Designing a minibinder against a sialate O-acetylesterase domain

The surface covered by the binder was a largely hydrophobic stretch of exposed β-strands, flanked by helices and loops. It belonged to a sialate O-acetylesterase domain-containing protein from Triticinae, and the sequence used may be only one domain of that protein.

Target: MPFAHALLRARACPRGAVVGLVPCAQGGTPIANWTRGSEMYQRMVTRARVAGAGTGRIAALLWFQGEADAMRREDALAYAGRMEVFVRDIRRDLAMPNLLVIQVGIATAQKQGKWLDLVRKQQRAVRLPNLKYVDAMGLPLANDITHLTTQAQVRLGRMLADAYIATL

Starting minibinder, 85 residues: MSEKIKKFLENLEKLLKEDDELIIYFIAENGEYYVAIVKKDDFKIYPADDDDEEDYEGYYDEEGYAIIFDIDDSDDSVAFVIIFE

Here is the predicted structure of the unmutated complex.
Amino acid sequence: MPFAHALLRARACPRGAVVGLVPCAQGGTPIANWTRGSEMYQRMVTRARVAGAGTGRIAALLWFQGEADAMRREDALAYAGRMEVFVRDIRRDLAMPNLLVIQVGIATAQKQGKWLDLVRKQQRAVRLPNLKYVDAMGLPLANDITHLTTQAQVRLGRMLADAYIATL
Amino acid sequence: MSEKIKKFLENLEKLLKEDDELIIYFIAENGEYYVAIVKKDDFKIYPADDDDEEDYEGYYDEEGYAIIFDIDDSDDSVAFVIIFE
């Protein structure tokens, strides 16, 4: 993953460290499906607790989500409030009040939903400590206009690593 | 592979459902990559230079080689960054 490569090249990790990226998403879903008590939320907490139980150290949560929230105006309008609740909930449930969250600004909408700009505005509006914003808008898209190109994904990974390094 | 990473994978595999599959990438300080494929009660680790692994691509630039993960239809990318020391 380009994020981990950038960290190791910059020597932003302790000597001899290994960086792991543990996925938590399943499909593309609105942020409302990540509420406390949901199956997706519980899986994420469970995986994080395994990582934190003396095997490794949770350094950050990388959050590239929101494309499904562009399909309905109600979901787009509610995004900032739902994101704020989610971050507070995950920090509390992991006992990590300062968990670094790096939120990615979405560049495309699922099924060409009409509310991309509104979700993006909502993402920028979230105000929490240790919440960073990295914008994917403007990175090259594939011919299908929905996927970032491979080179764009490498660039995004480096942008995420830079945001992480800036917090050190 | 460190004892901590093996224990992490052992603990993680127990928590998966029967149809779950996780692909976890580990990058070491020396630039070696490892891919863990984790299923219910099973995991396998492959070095990144194993050319039998079809689910990832590499990209070379001025700063060196980087593995580009599966670039098809994943809608969300949500991941914890874990540092193993």

All structures and outcomes here were computed, and none was tested experimentally. The binder's last strand, residues 77 to 84, paired with the target's V18–C24 on one side and R57–F64 on the other. Its first helix lay against the target's T46–T55. Each mutant was made from the running best, initially the starting design, and compared with it.

The first mutant was F8N+E29W+I68T+V81I. Binder F8 had packed on target V22, V50, A51 and T55, E29 had formed a salt bridge with R11, I68 had touched T150, and V81 had rested among F3, L21 and A59–L62. The mutation compromised predicted affinity. N8 made only a hydrogen bond to target T55, and W29 lost the salt bridge, while T68 and I81 kept similar contacts. Giving up the ring and the charge pair probably mattered most.

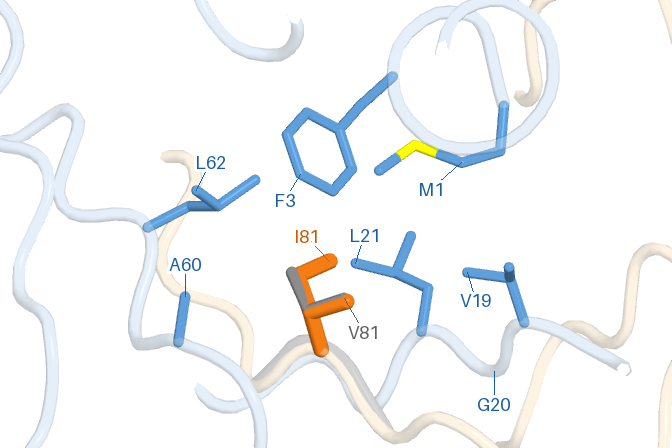
V81I near target F3, L21, A60 and L62, with the old side chain gray, the new one orange and target residues blue. Only one of the repeated predictions is pictured each time, with dashes for its possible hydrogen bonds; some don't hold up in repeat predictions, and the text doesn't count them.

F8Y+A79F came next. Binder F8 occupied the helix-side patch just described, while A79 offered only backbone pairing with target L62. In summary, this was a predicted improvement, and it became the running best. Y8 kept its packing and added a hydrogen bond to the backbone of target R47. F79 reached target L21, V22 and P23, plausibly covering hydrophobic surface that alanine had left bare.

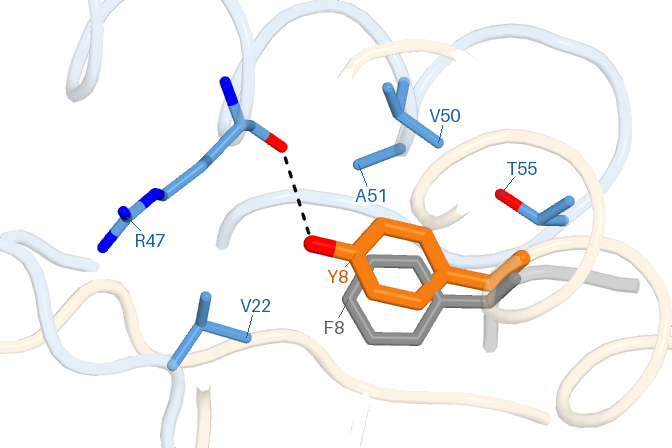
F8Y beside target V22, R47, V50, A51 and T55.

In Y25F+I67L+I82L+F84E, binder Y25 had paired with target L21, I67 had grazed P2 and H5, I82 had packed on V22, A51 and G56, and F84 on T55 and G56. Due to these changes, the modelled interaction was undermined. The binder shifted, L82 lost target V22 and A51, and E84 hydrogen-bonded to T55 and G56. Those bonds apparently could not replace close hydrophobic packing.

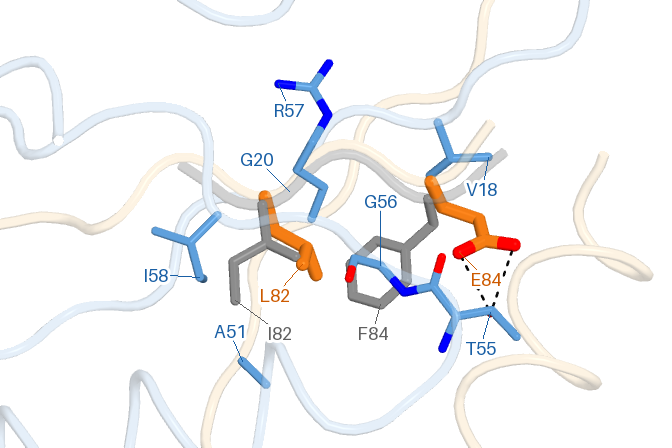
I82L and F84E near target V18, G20, A51, T55 and G56.

Y8F+F26I+E29Q+D61S altered binder Y8, bonded to target R47, and F26, which lay on V18 and G20. E29 had bonded to the target's G16 backbone, and D61 had brushed R9. When these changes were introduced, the predicted complex was much weaker. F8 kept its packing without the hydrogen bond, Q29 still bound target G16, S61 had no lasting contact, and I26 hardly reached the target. Losing a broad ring over the target's glycine may have been costly.

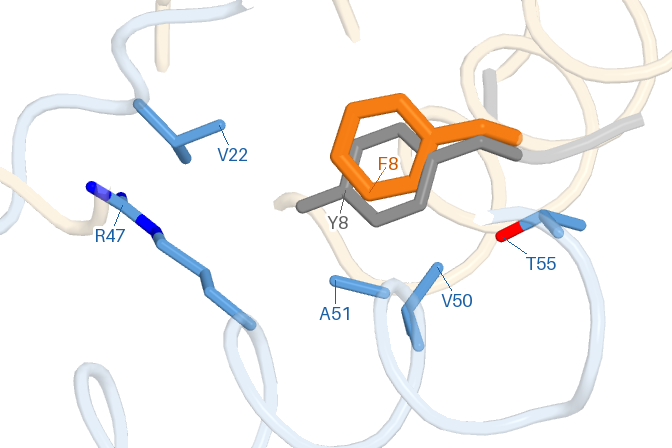
Y8F among target V22, R47, V50 and A51.

K17E+F79H+F80Q+V81T involved binder K17, salt-bridged to target E39, and the middle of the last strand. There F79 covered target L21–P23, F80 reached M44, A48 and I58, and V81 touched F3 and L62. The mutation severely compromised predicted affinity. The binder sat in a different position, with none of the new residues firmly engaged. Making the strand's center polar probably removed its anchor, and the charge reversal may have added to the loss.

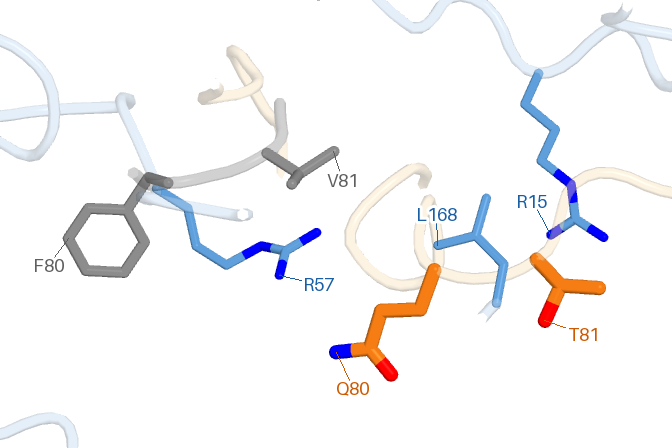
F80Q and V81T, with the old binder laid onto the new pose, and target R15, R57 and L168.

In Y8F+L22V, both old binder residues had contacted target R47, Y8 by its hydrogen bond and L22 by packing. The predicted result was neutral, so the running best stood. F8 retained the ring contacts, and V22 of the binder touched target P23 and R47. The hydroxyl thus seemed dispensable, which pointed to the other changes as the cause of the earlier loss with Y8F.

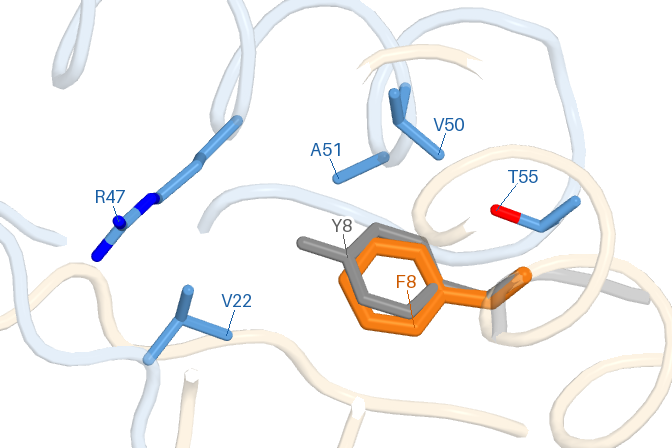
Y8F with target V22, R47, A51 and T55.

Next was Y65H+A66V+F69Y+V78A. Binder Y65 and A66 had skimmed target H5, F69 had touched Q153, and V78 had packed on C24, A25, W34 and W63. Due to these changes, the computed interaction was undermined. The first three positions made no lasting contact, and A78 no longer packed on target C24 or W34. Alanine was probably too small for this aromatic corner.

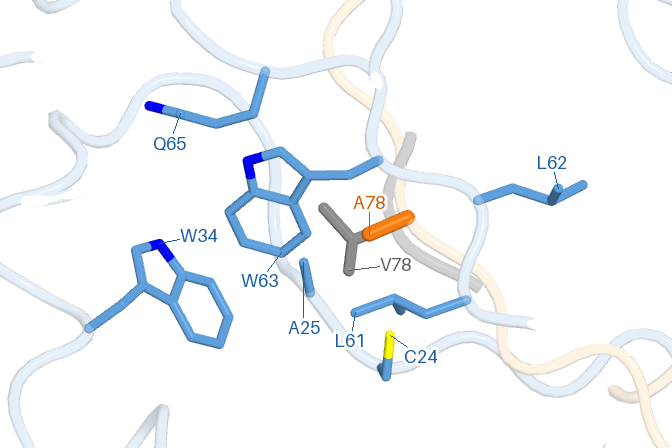
V78A near target C24, A25, W34 and W63.

In I5K+Y25F+Y65W+I83L, binder I5 had packed on target V18, Y25 had paired with L21, Y65 had grazed H5 and R9, and I83 had packed on A59. With these changes introduced, the predicted complex was weaker. The new residues kept or added contacts, but binder Y8 lost target V22, and K4 and K7 left T55. A charge against target V18 may have disturbed the helix, though the contacts did not settle the cause.

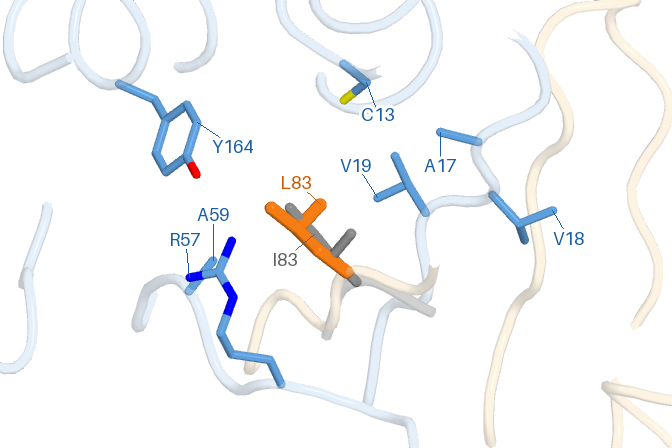
I83L near target V19, R57 and A59.

D20N+I23T+Y65F+F84Y replaced binder D20, salt-bridged to target R43, and F84, packed on T55 and G56. I23 and Y65 had made only glancing contacts. The mutation lowered predicted affinity. N20 lost the salt bridge, Y84 exchanged target T55 for V18, and the other two stayed marginal. The missing charge pair and a similar rearrangement of the helix contacts were plausible causes.

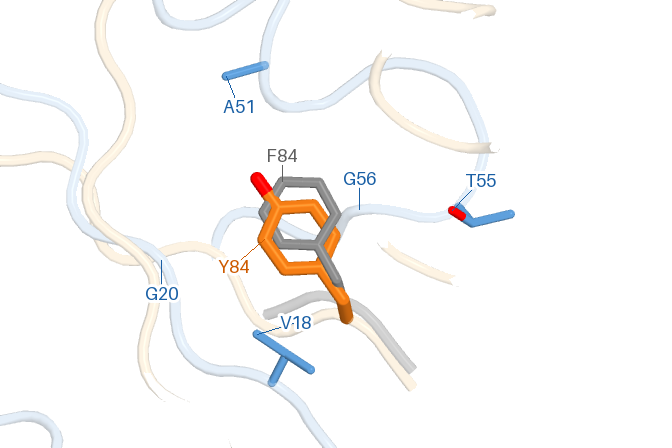
F84Y near target V18, T55 and G56.

In I24V+F69L, binder I24 had packed on target V22, and F69 on Q153. In summary, this was a predicted setback. Both contacts survived and L69 added target M1, but binder Y8 again lost V22. The shorter valine may have supported the helix less well, although the local contacts offered little explanation.

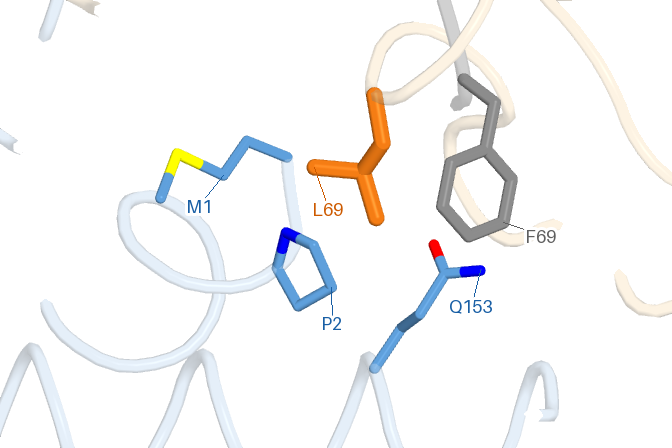
F69L, with the old binder laid onto the new pose, near target M1, P2 and Q153.

K7Y+E62I+V78K+I82K changed binder K7, on target A53 and T55, and E62, which had no lasting partner. V78 had sat against target W34 and W63, and I82 against V22 and A51. Due to these changes, the modelled interaction was badly undermined. The binder shifted, and each new lysine took over contacts of the next position along the strand. This slip in register suggested that the original hydrophobic sites could not accommodate charges.

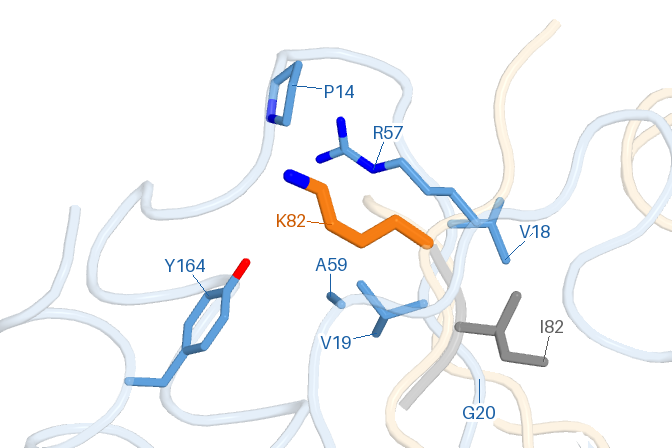
I82K near target V19, R57 and A59.

In I5V+E29D+F80L+I83V, binder I5 had touched target V18, E29 had bonded to G16, F80 had reached M44, A48 and I58, and I83 had packed on A59. When these changes were introduced, the predicted complex was tighter, and this became the running best. V5 kept target V18, D29 added contacts with R15 and A17, L80 packed on C24, R47 and A48, and V83 on P14 and R57. Shorter side chains may have let the strands seat better, but no single change could be credited.

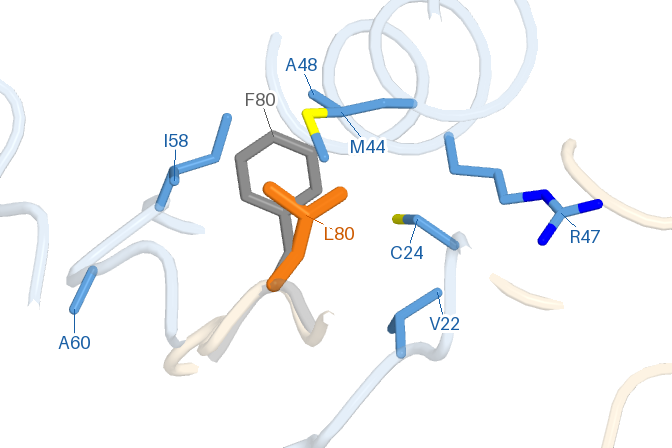
F80L among target C24, M44, R47, A48 and I58.

L12V+F79H replaced binder L12, on target R47, and F79, now spanning M1, L21–P23 and L62. The mutation compromised predicted affinity. V12 touched target V50 instead, and H79 no longer packed on M1 or L62. The smaller, more polar ring probably suited this nonpolar patch less well.

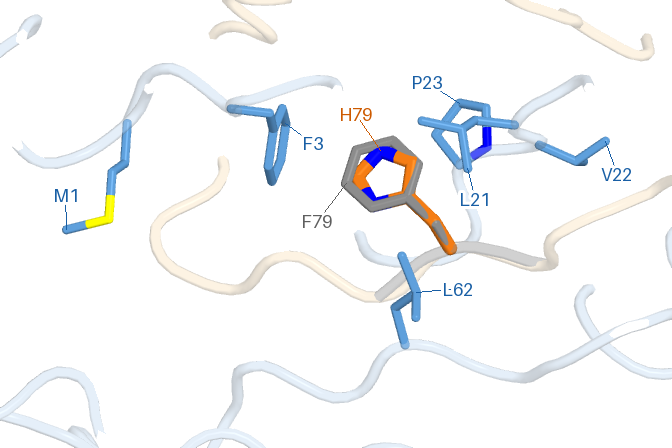
F79H near target M1, L21, P23 and L62.

In I24E+F69V+F79Y+F84T, binder I24 had packed on target V22, F69 on T150 and Q153, F79 on its broad patch, and F84 on V18, T55 and G56. The predicted result was a large setback. The binder shifted, E24 disengaged, V69 touched only target M1, Y79 lost M1 and V22, and T84 kept only V18. Stripping hydrophobic cover from several sites at once was the likely reason.

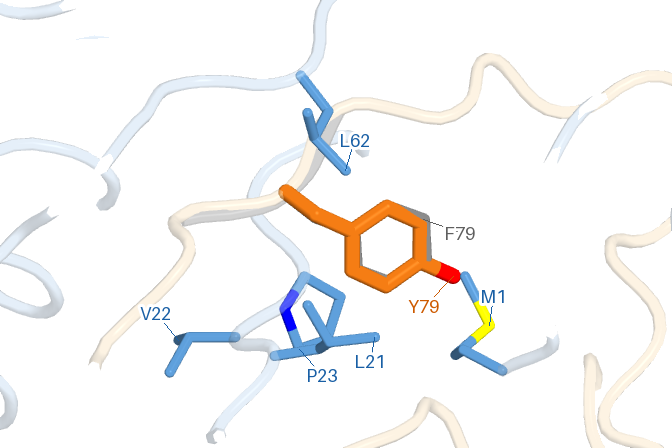
F79Y near target M1, L21, V22, P23 and L62.

K4Y+Y8V+L22R+F69T altered binder K4, on target T55, Y8, on V22, V50 and A51, L22, on R47, and F69, on T150 and Q153. Due to these changes, the computed interaction was greatly undermined. None of the replacements held a firm contact. Valine probably could not fill the ring's place, and the new arginine may have been repelled by target R47.

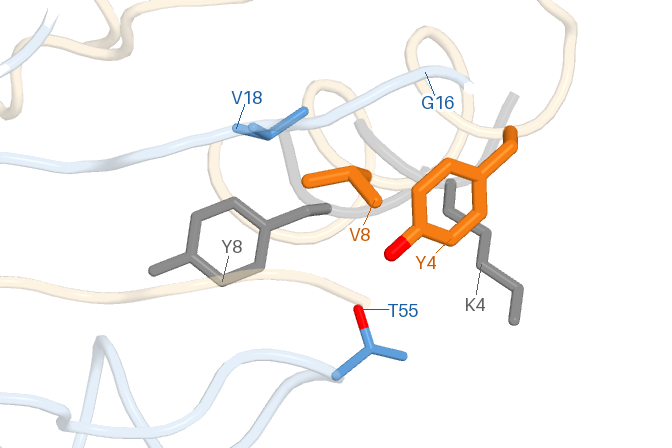
Y8V and K4Y, with the old binder laid onto the new pose, near target G16, V18 and T55.

In Y8W+D73T, binder Y8 had packed in its usual patch and bonded to target R47, while D73 had brushed H147. With these changes introduced, the predicted complex was weaker. W8 kept the packing and added target T55 but lacked the hydrogen bond, T73 stayed marginal, and binder D20 lost its salt bridge with R43. Since phenylalanine had been tolerated without that bond, tryptophan's bulk was a likelier cause.

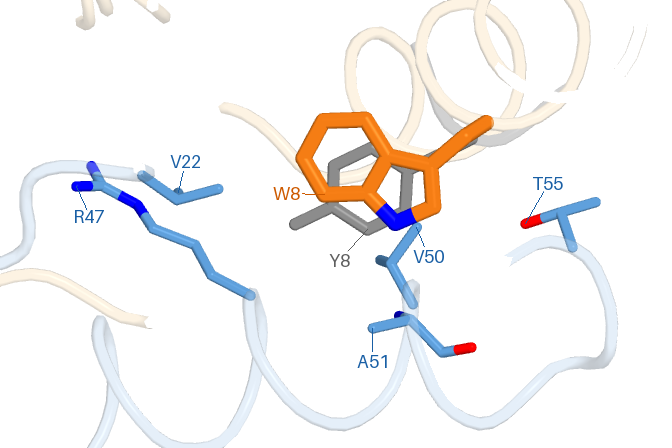
Y8W beside target V22, R47, V50, A51 and T55.

The overall best carried F8Y+A79F and I5V+E29D+F80L+I83V. It was predicted to bind far better than the starting design, with a confidently modelled interface.

Final design: MSEKVKKYLENLEKLLKEDDELIIYFIADNGEYYVAIVKKDDFKIYPADDDDEEDYEGYYDEEGYAIIFDIDDSDDSVFLVIVFE

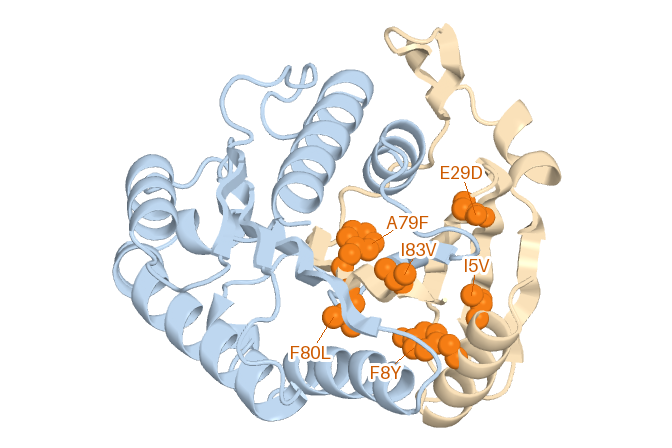
The final complex, with the target pale blue, the binder pale orange and side chains that differ from the start as orange spheres.

The predictions favored a binder strand that paired with the target on both edges and had a hydrophobic center: valine at 78, phenylalanine at 79, leucine at 80, valine at 81 and isoleucine at 82, with valine at 83 and phenylalanine at 84 beyond it. They also favored tyrosine or phenylalanine at binder position 8, nonpolar side chains at 12, 22, 24 and 26, and retaining K17 and D20 opposite target E39 and R43. Most of these preferences were inferred from combined changes. The predictions argued against polar or charged residues in the strand's center, small side chains at 8 or 78, and tryptophan at 8.